Edits to a minibinder against a Desulfoluna P-II protein

The target is a member of the P-II family of nitrogen regulatory proteins from Desulfoluna, possibly a single domain. The site spans a beta sheet, neighbouring loops and a helical stretch.

Target sequence: MYLMMVVVQSEETADELITGFMDLGVTMSTVVDATDALEIISHHVPLFAGFRLMAGGGITRSRAIFSIVESDALLTRLKKFIGRTISGGREERGFYTVTPMTEGGPLSSLI

Starting 76-residue binder: NNSAEGMSRDEIALLASAIQQYIQSPQFKQQLEQGLEYLKENGLDNPDVVRQVRREFESFKDELEEHIAELEAMLN

Co-folded model of the target and the binder:
Amino acid sequence: MYLMMVVVQSEETADELITGFMDLGVTMSTVVDATDALEIISHHVPLFAGFRLMAGGGITRSRAIFSIVESDALLTRLKKFIGRTISGGREERGFYTVTPMTEGGPLSSLI
Amino acid sequence: NNSAEGMSRDEIALLASAIQQYIQSPQFKQQLEQGLEYLKENGLDNPDVVRQVRREFESFKDELEEHIAELEAMLN
């Protein structure tokens, strides 16, 4: 079981990812507004050229999507979906992480 | 927040716990270190940029802690 975090610089991309994640079977997700955070970190690959794509030059509207991913198969499908979503003619700066959870489950499982 | 509206109390608790484990993990700290190393390897690591990256990372951690508190409040 994994916690996947996806950080994107666009509300539209975040909404599209959330919708697609639900369609792929993600049931546990939350969204954190990261507007003032992670701009430079989220550009781990591209140089300052990425800033030219953020019209207005002002505050970015970053979103961090946290999802619990229950299997490796689902994780693989989510990664492919993210890749398709960001390659659809949109130039999105962002990053993702996958963190293995040591243990987790509903409290009812401990009865 | 819209993502929490369809979740049970157990699911909300699990998600809050997962985010808390993430921010306490070596993986979370490594993200900052990887970002700083990327800047250094590409000659982008002037002191002002490094300070901004560190500040942004700390601000992100604070936002995550606030969000965990919001999720935990839904469990009352």
């Amino acid at each position: 079981m994994y916690l996947m975090m996806v950080v994107v610089q666009s509300e539209e991309t975040a909404d599209e990812l959330i919708t697609g994640f639900m369609d792929l079977g993600v049931t546990m997700s939350t969204v954190v507004d990261a507007t003032d955070a992670l701009e430079i970190i989220s550009h781990h690959v591209p140089l300052f050229a990425g800033f030219r794509l953020m019209a207005g030059g002002g505050i970015t509207r970053s979103r961090a999507i946290f999802s619990i991913v229950e299997s490796d198969a689902l994780l693989t499908r989510l990664k492919k979906f993210i890749g398709r979503t960001i390659s659809g003619g949109r130039e999105e700066r962002g990053f993702y992480t996958v963190t293995p959870m040591t243990e987790g489950g509903p409290l009812s499982s401990l009865i | 927040n819209n993502s929490a509206e369809g979740m049970s109390r157990d699911e909300i608790a699990l998600l809050a716990s997962a985010i808390q484990q993430y921010i306490q993990s070596p993986q979370f700290k490594q993200q900052l270190e990887q970002g700083l190393e990327y800047l250094k390897e590409n000659g982008l690591d002037n002191p002002d940029v490094v300070r901004q990256v560190r500040r942004e990372f700390e601000s992100f951690k604070d936002e995550l802690e606030e969000h965990i508190a919001e999720l935990e409040a839904m469990l009352n």

All structures and outcomes here are computed predictions, not laboratory measurements. Each candidate edits the working design, the best binder so far, and is compared with it.

The first candidate combines L15D, Q21D and F60I. L15 packs against target S29, T30 and I68, Q21 grazes target T102 and E103, and F60 rests on target M5, A34 and L38. It scores far below the starting design, with no reliable pose. Burying aspartate and shrinking the aromatic side chain are both plausible costs.

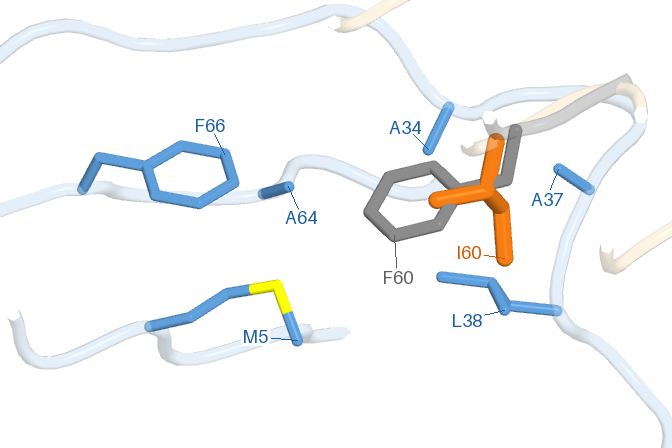
Binder edit F60I, overlaid on the earlier pose near target M5, A34 and L38, with the old side chain gray, the new one orange and target residues blue. The close-ups each come from a single predicted structure, whose polar contacts are dashed; the text goes by what most predictions agree on, which may be fewer bonds.

E11R and L14P replace residues that both touch target M28, with L14 also reaching G104. This pair is far inferior by the score, and its placement is uncertain. Proline probably disrupts the first helix, though arginine may contribute.

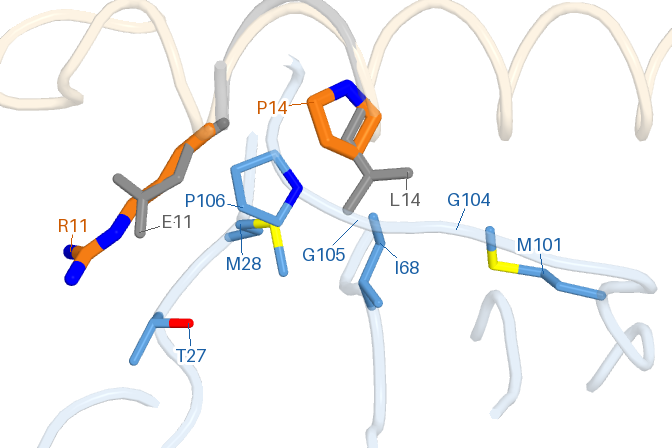
Binder edits L14P and E11R near target M28 and G104.

L14Y changes the same leucine, alongside E56H, where glutamate touches target A37 and hydrogen-bonds to the backbone of E39 and I40. The candidate scores above the working design and replaces it. Y14 spreads across target M1, I68, M101 and G104 to P106, while H56 packs on target D36 and I40. The broad ring may fill more surface, and histidine removes a negative charge near acidic target residues.

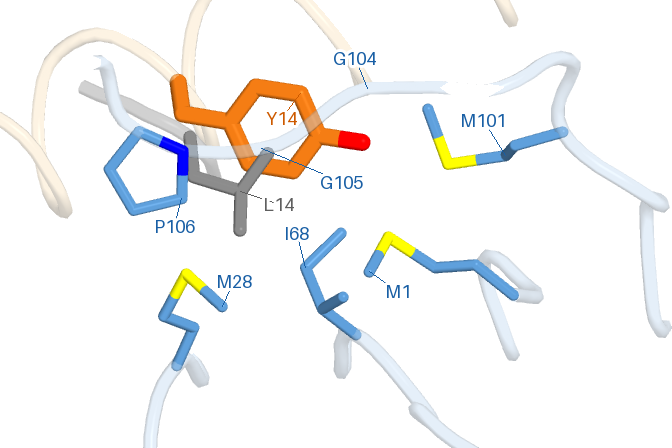
Binder edit L14Y among target M1, I68, M101 and P106.

Next come E11R, Y22N and L32I. E11 touches target M28 and P106, Y22 covers target L3, M5 and F66, and L32 has no lasting contact. The result is far inferior by the score, without a dependable pose. Asparagine likely leaves a hydrophobic patch uncovered, but E11R also recurs here.

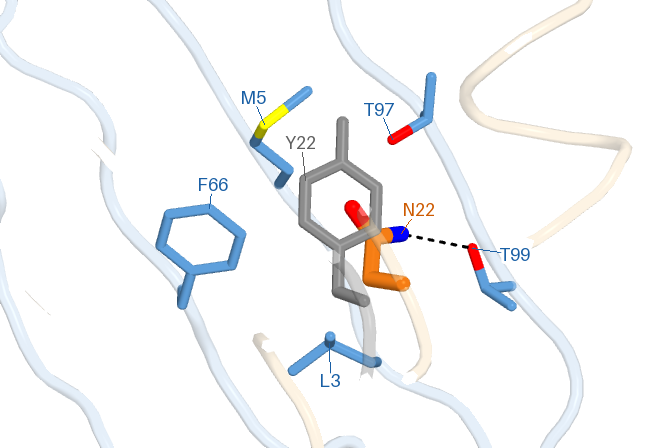
Binder edit Y22N near target L3, M5 and F66.

A18G, Y38F and F60L alter contacts with target L3 and M101, V45 and P46, and M5, A34, A37 and I41, respectively. The candidate scores far below the working design and cannot be placed confidently. Glycine may loosen the helix, and leucine may not match the ring's reach.

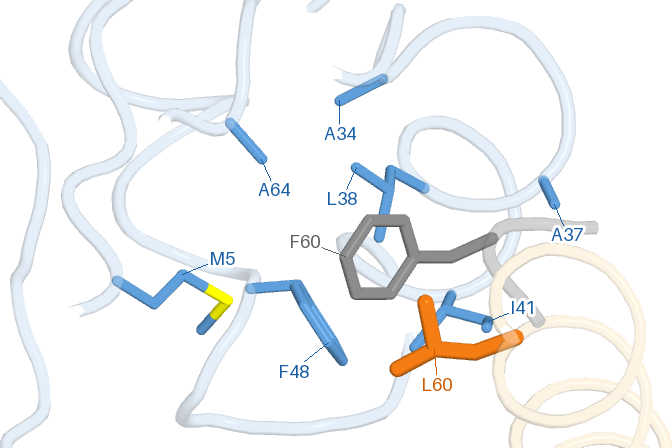
Binder edit F60L near target M5, A34, A37 and I41.

H56Q and E63Q follow. H56 lies on target D36 and I40, while E63 touches target A34 and hydrogen-bonds to the T35 backbone. The score is essentially unchanged, and neither edit is kept. The pose shifts, Q56 meets target A37, and Q63 only brushes target V32 to T35. New packing by binder F57 and F60 may offset lost contacts.

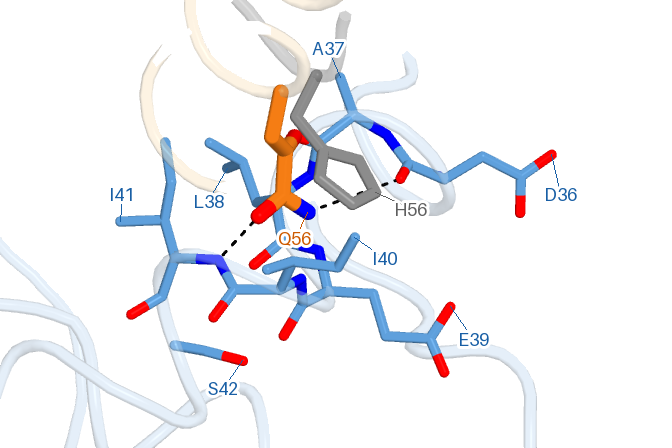
Binder edit H56Q near target D36, A37 and I40.

Among the residues changed by R9P, Y38D and R54E, only Y38 steadily touches the target, at V45 and P46. This candidate scores about level and is set aside. D38 still meets target P46, and P9 and E54 make no stable contacts, suggesting that the original side chains contribute little.

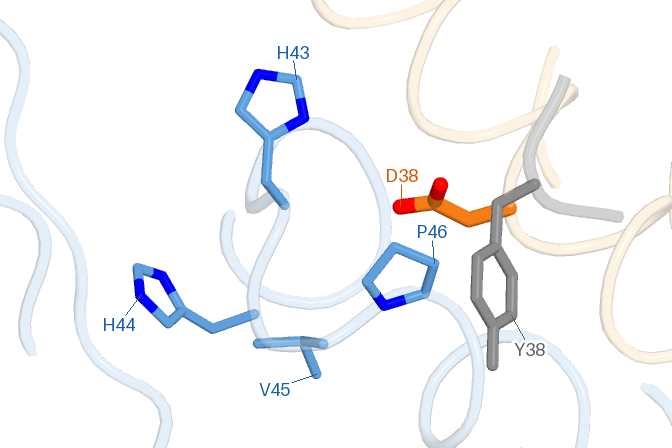
Binder edit Y38D near target V45 and P46.

G35A changes a glycine with no persistent contact, and L64I a leucine packed on target V32 and F66. The pair is superior by the score and is carried forward. A35 grazes target I40, I64 retains F66, and binder Y22 gains a hydrogen bond to target T97. Alanine may stabilize the second helix, although neither edit is tested alone.

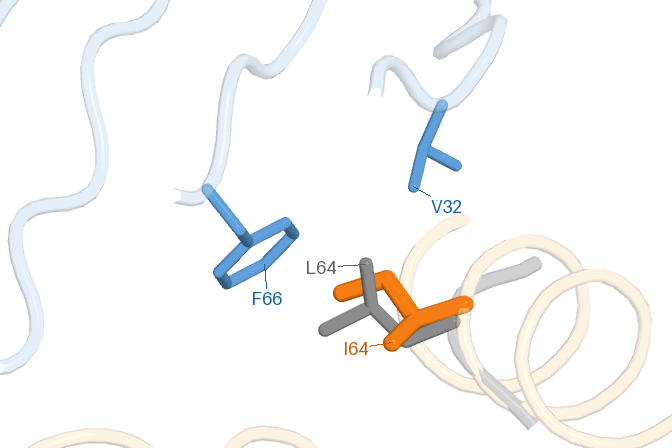
Binder edit L64I beside target V32 and F66.

Q27H, Y38A and S59N come next. Y38 now rests on target L47, while Q27 and S59 lack steady partners. Scoring above the working design, this candidate takes its place. H27 packs on target T99, as does binder Y22, N59 meets target D36, and A38 skims target H43 and H44. The added packing around the site's edges may explain the gain.

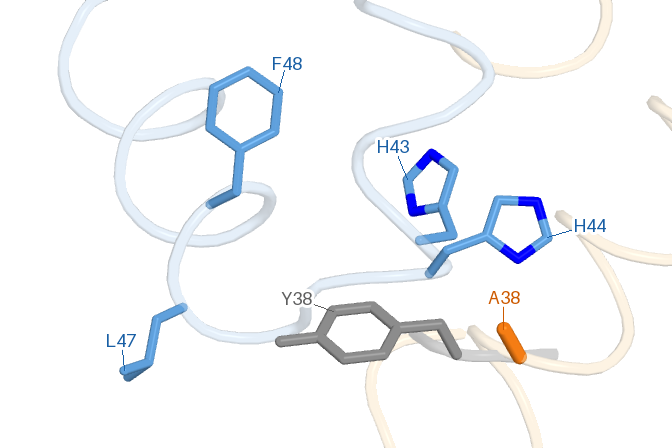
Binder edit Y38A near target H43, H44 and L47.

E63I is paired with L71V. E63 touches target A34 and hydrogen-bonds to T35, despite the like charge of nearby D36, and L71 grazes target T30. The pair scores far below the working design. I63 only skims target V32 and D33, V71 still grazes T30, and binder S3 loses its hydrogen bonds. Since glutamine was tolerated earlier, polarity at position 63 may matter more than charge.

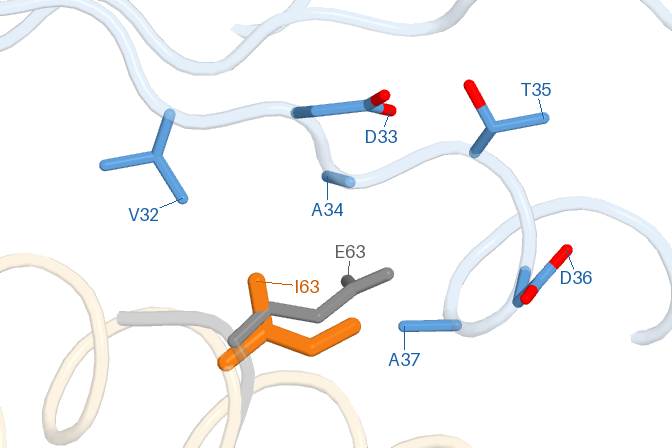
Binder edit E63I near target A34, T35 and D36.

M7S and A38S replace a methionine packed on target M28 and an alanine lightly touching target H43 and H44. By the score, the result is far inferior. S7 merely brushes target T27, S38 packs on H44, and binder S3 and H67 lose hydrogen bonds to the target strand. Losing methionine's hydrophobic contact may loosen the binder's N-terminal loop.

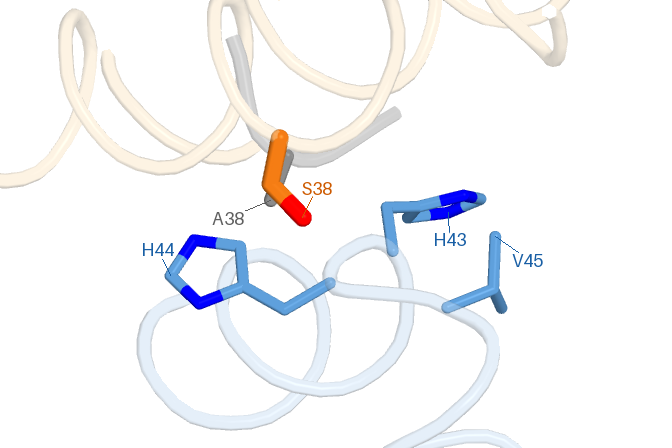
Binder edit A38S near target H43 and H44.

N42L and F60K alter the contact with target P46 and the pocket lined by target M5, A34, A37, I40 and A64. The candidate scores far below the working design, and no trustworthy pose emerges. Burying lysine's charge in that nonpolar pocket is the likelier cause.

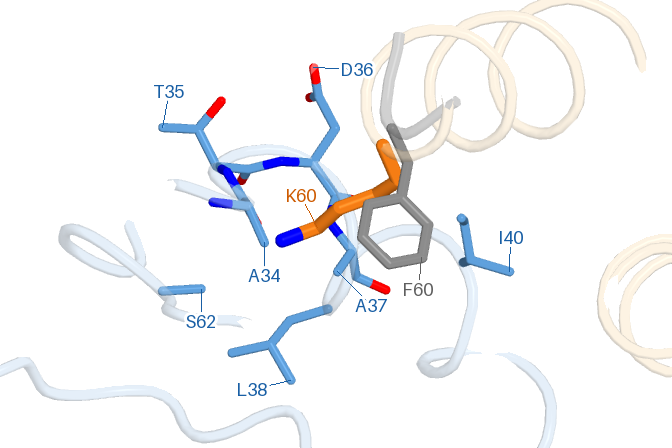
Binder edit F60K, overlaid on the earlier pose near target A34, A37 and I40.

S3V accompanies L15M. S3 hydrogen-bonds to target T30 and V31, and L15 packs on target S29, T30 and I68. This candidate is inferior by the score. V3 loses those bonds and only grazes T30, while M15 additionally reaches target M28 and F66. The extra packing apparently does not compensate for the lost hydrogen bonds.

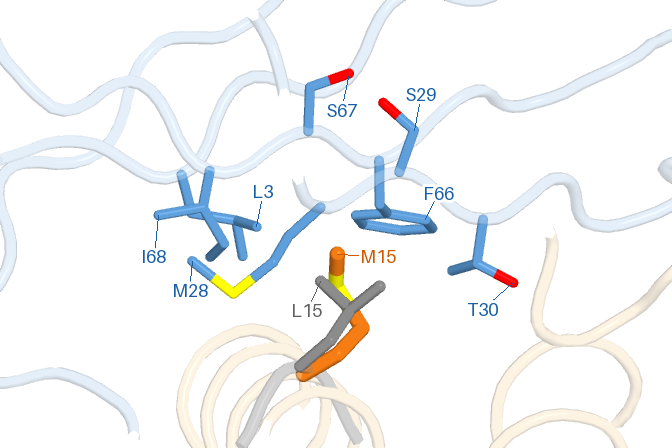
Binder edit L15M near target M28, T30, F66 and I68.

Y14R and F60L replace the rings occupying the target's M1, I68 and M101 patch and its M5 and A34 pocket. Together they score far below the working design. R14 forms a salt bridge with target E70 but leaves M1, I68 and M101, and L60 retains only target A37. Reduced hydrophobic packing probably outweighs the new charge pair.

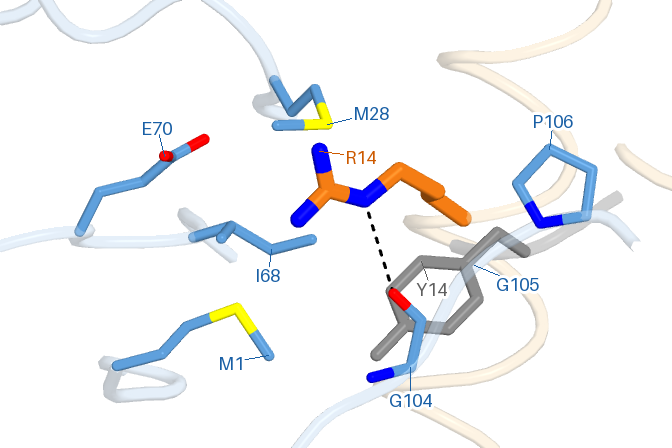
Binder edit Y14R near target M28, E70 and P106.

Y14L, Q31I and Q34N revisit that tyrosine and two glutamines, with Q31 grazing target I40, F95 and T97, and Q34 grazing target H44. The score stays about the same, so the working design remains. L14 keeps target M28, I68, G104 and G105, I31 packs on target F95 and T97, and N34 has no steady contact. Either leucine suffices at position 14 or I31 makes up the difference.

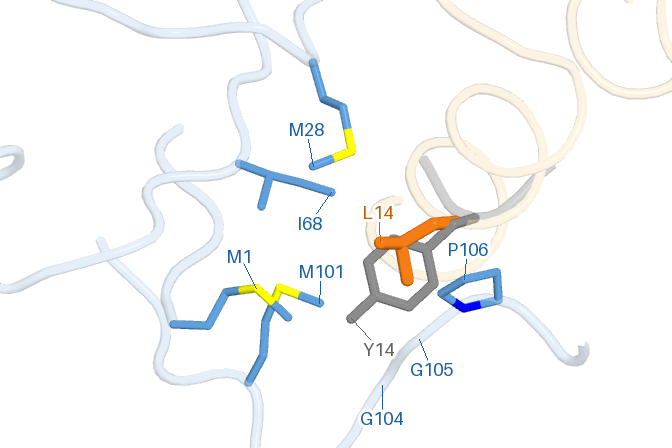
Binder edit Y14L near target M28, I68 and G104.

L15F and A35P change the leucine on target S29, T30 and I68 and the alanine on target I40. The combination is far inferior by the score. F15 adds target M28 and F66, and P35 adds target H44, but binder S3 and E63 each lose a hydrogen bond. Proline may distort the second helix, or the larger ring may crowd the sheet.

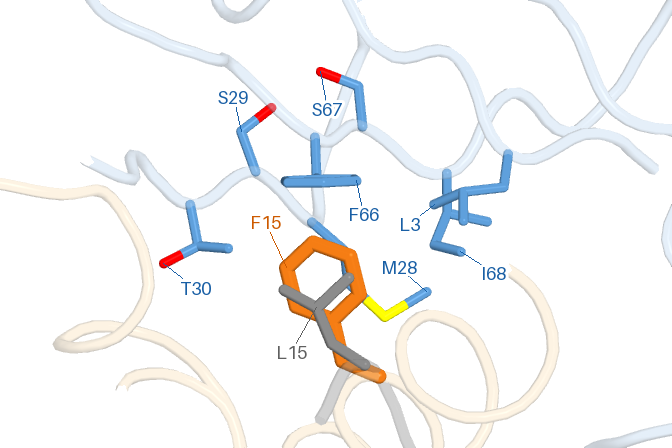
Binder edit L15F near target M28, T30, F66 and I68.

I19E and Q31M replace an isoleucine packed on target F66 and the glutamine skimming target I40, F95 and T97. The candidate scores far below the working design, with no convincing pose. Because position 31 tolerated a hydrophobic residue earlier, a charge against F66 is the more likely problem.

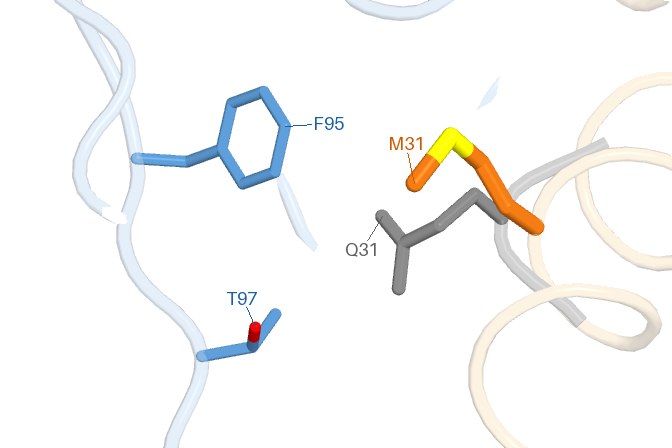
Binder edit Q31M near target F95 and T97.

The best design carries L14Y, Q27H, G35A, Y38A, E56H, S59N and L64I. It scores far above the start, and its interface is predicted with confidence.

Final sequence: NNSAEGMSRDEIAYLASAIQQYIQSPHFKQQLEQALEALKENGLDNPDVVRQVRRHFENFKDEIEEHIAELEAMLN

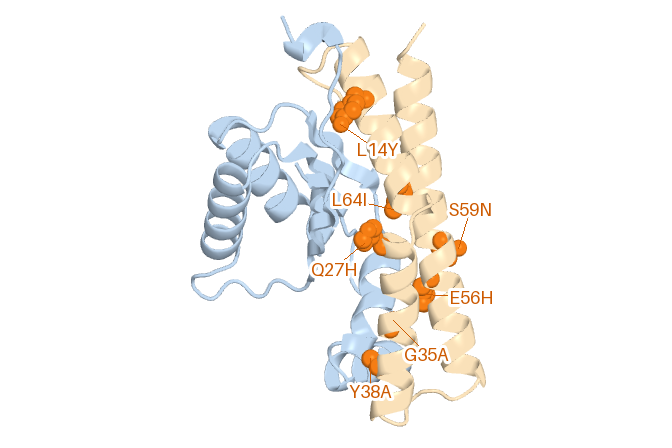
The final complex, with the target pale blue, the binder pale orange and side chains differing from the start as orange spheres.

The predictions favor hydrophobic coverage of the target's sheet: leucine at binder position 15 against target I68, binder I19, Y22 and I64 around target F66, and binder F60 in the pocket by target M5 and A34. Binder position 14 suits tyrosine or leucine, and binder M7 covers target M28. Around this core, they favor polar residues, with binder S3 and H67 at target T30 and V31, and binder H56, N59 and E63 near target T35 and D36. Alanine suits binder positions 35 and 38.

The predictions disfavor charges at binder positions 15, 19 and 60, smaller replacements for binder M7, Y22 or F60, and proline within the contacting helical stretches. Because every candidate combines edits, these individual preferences remain inferences.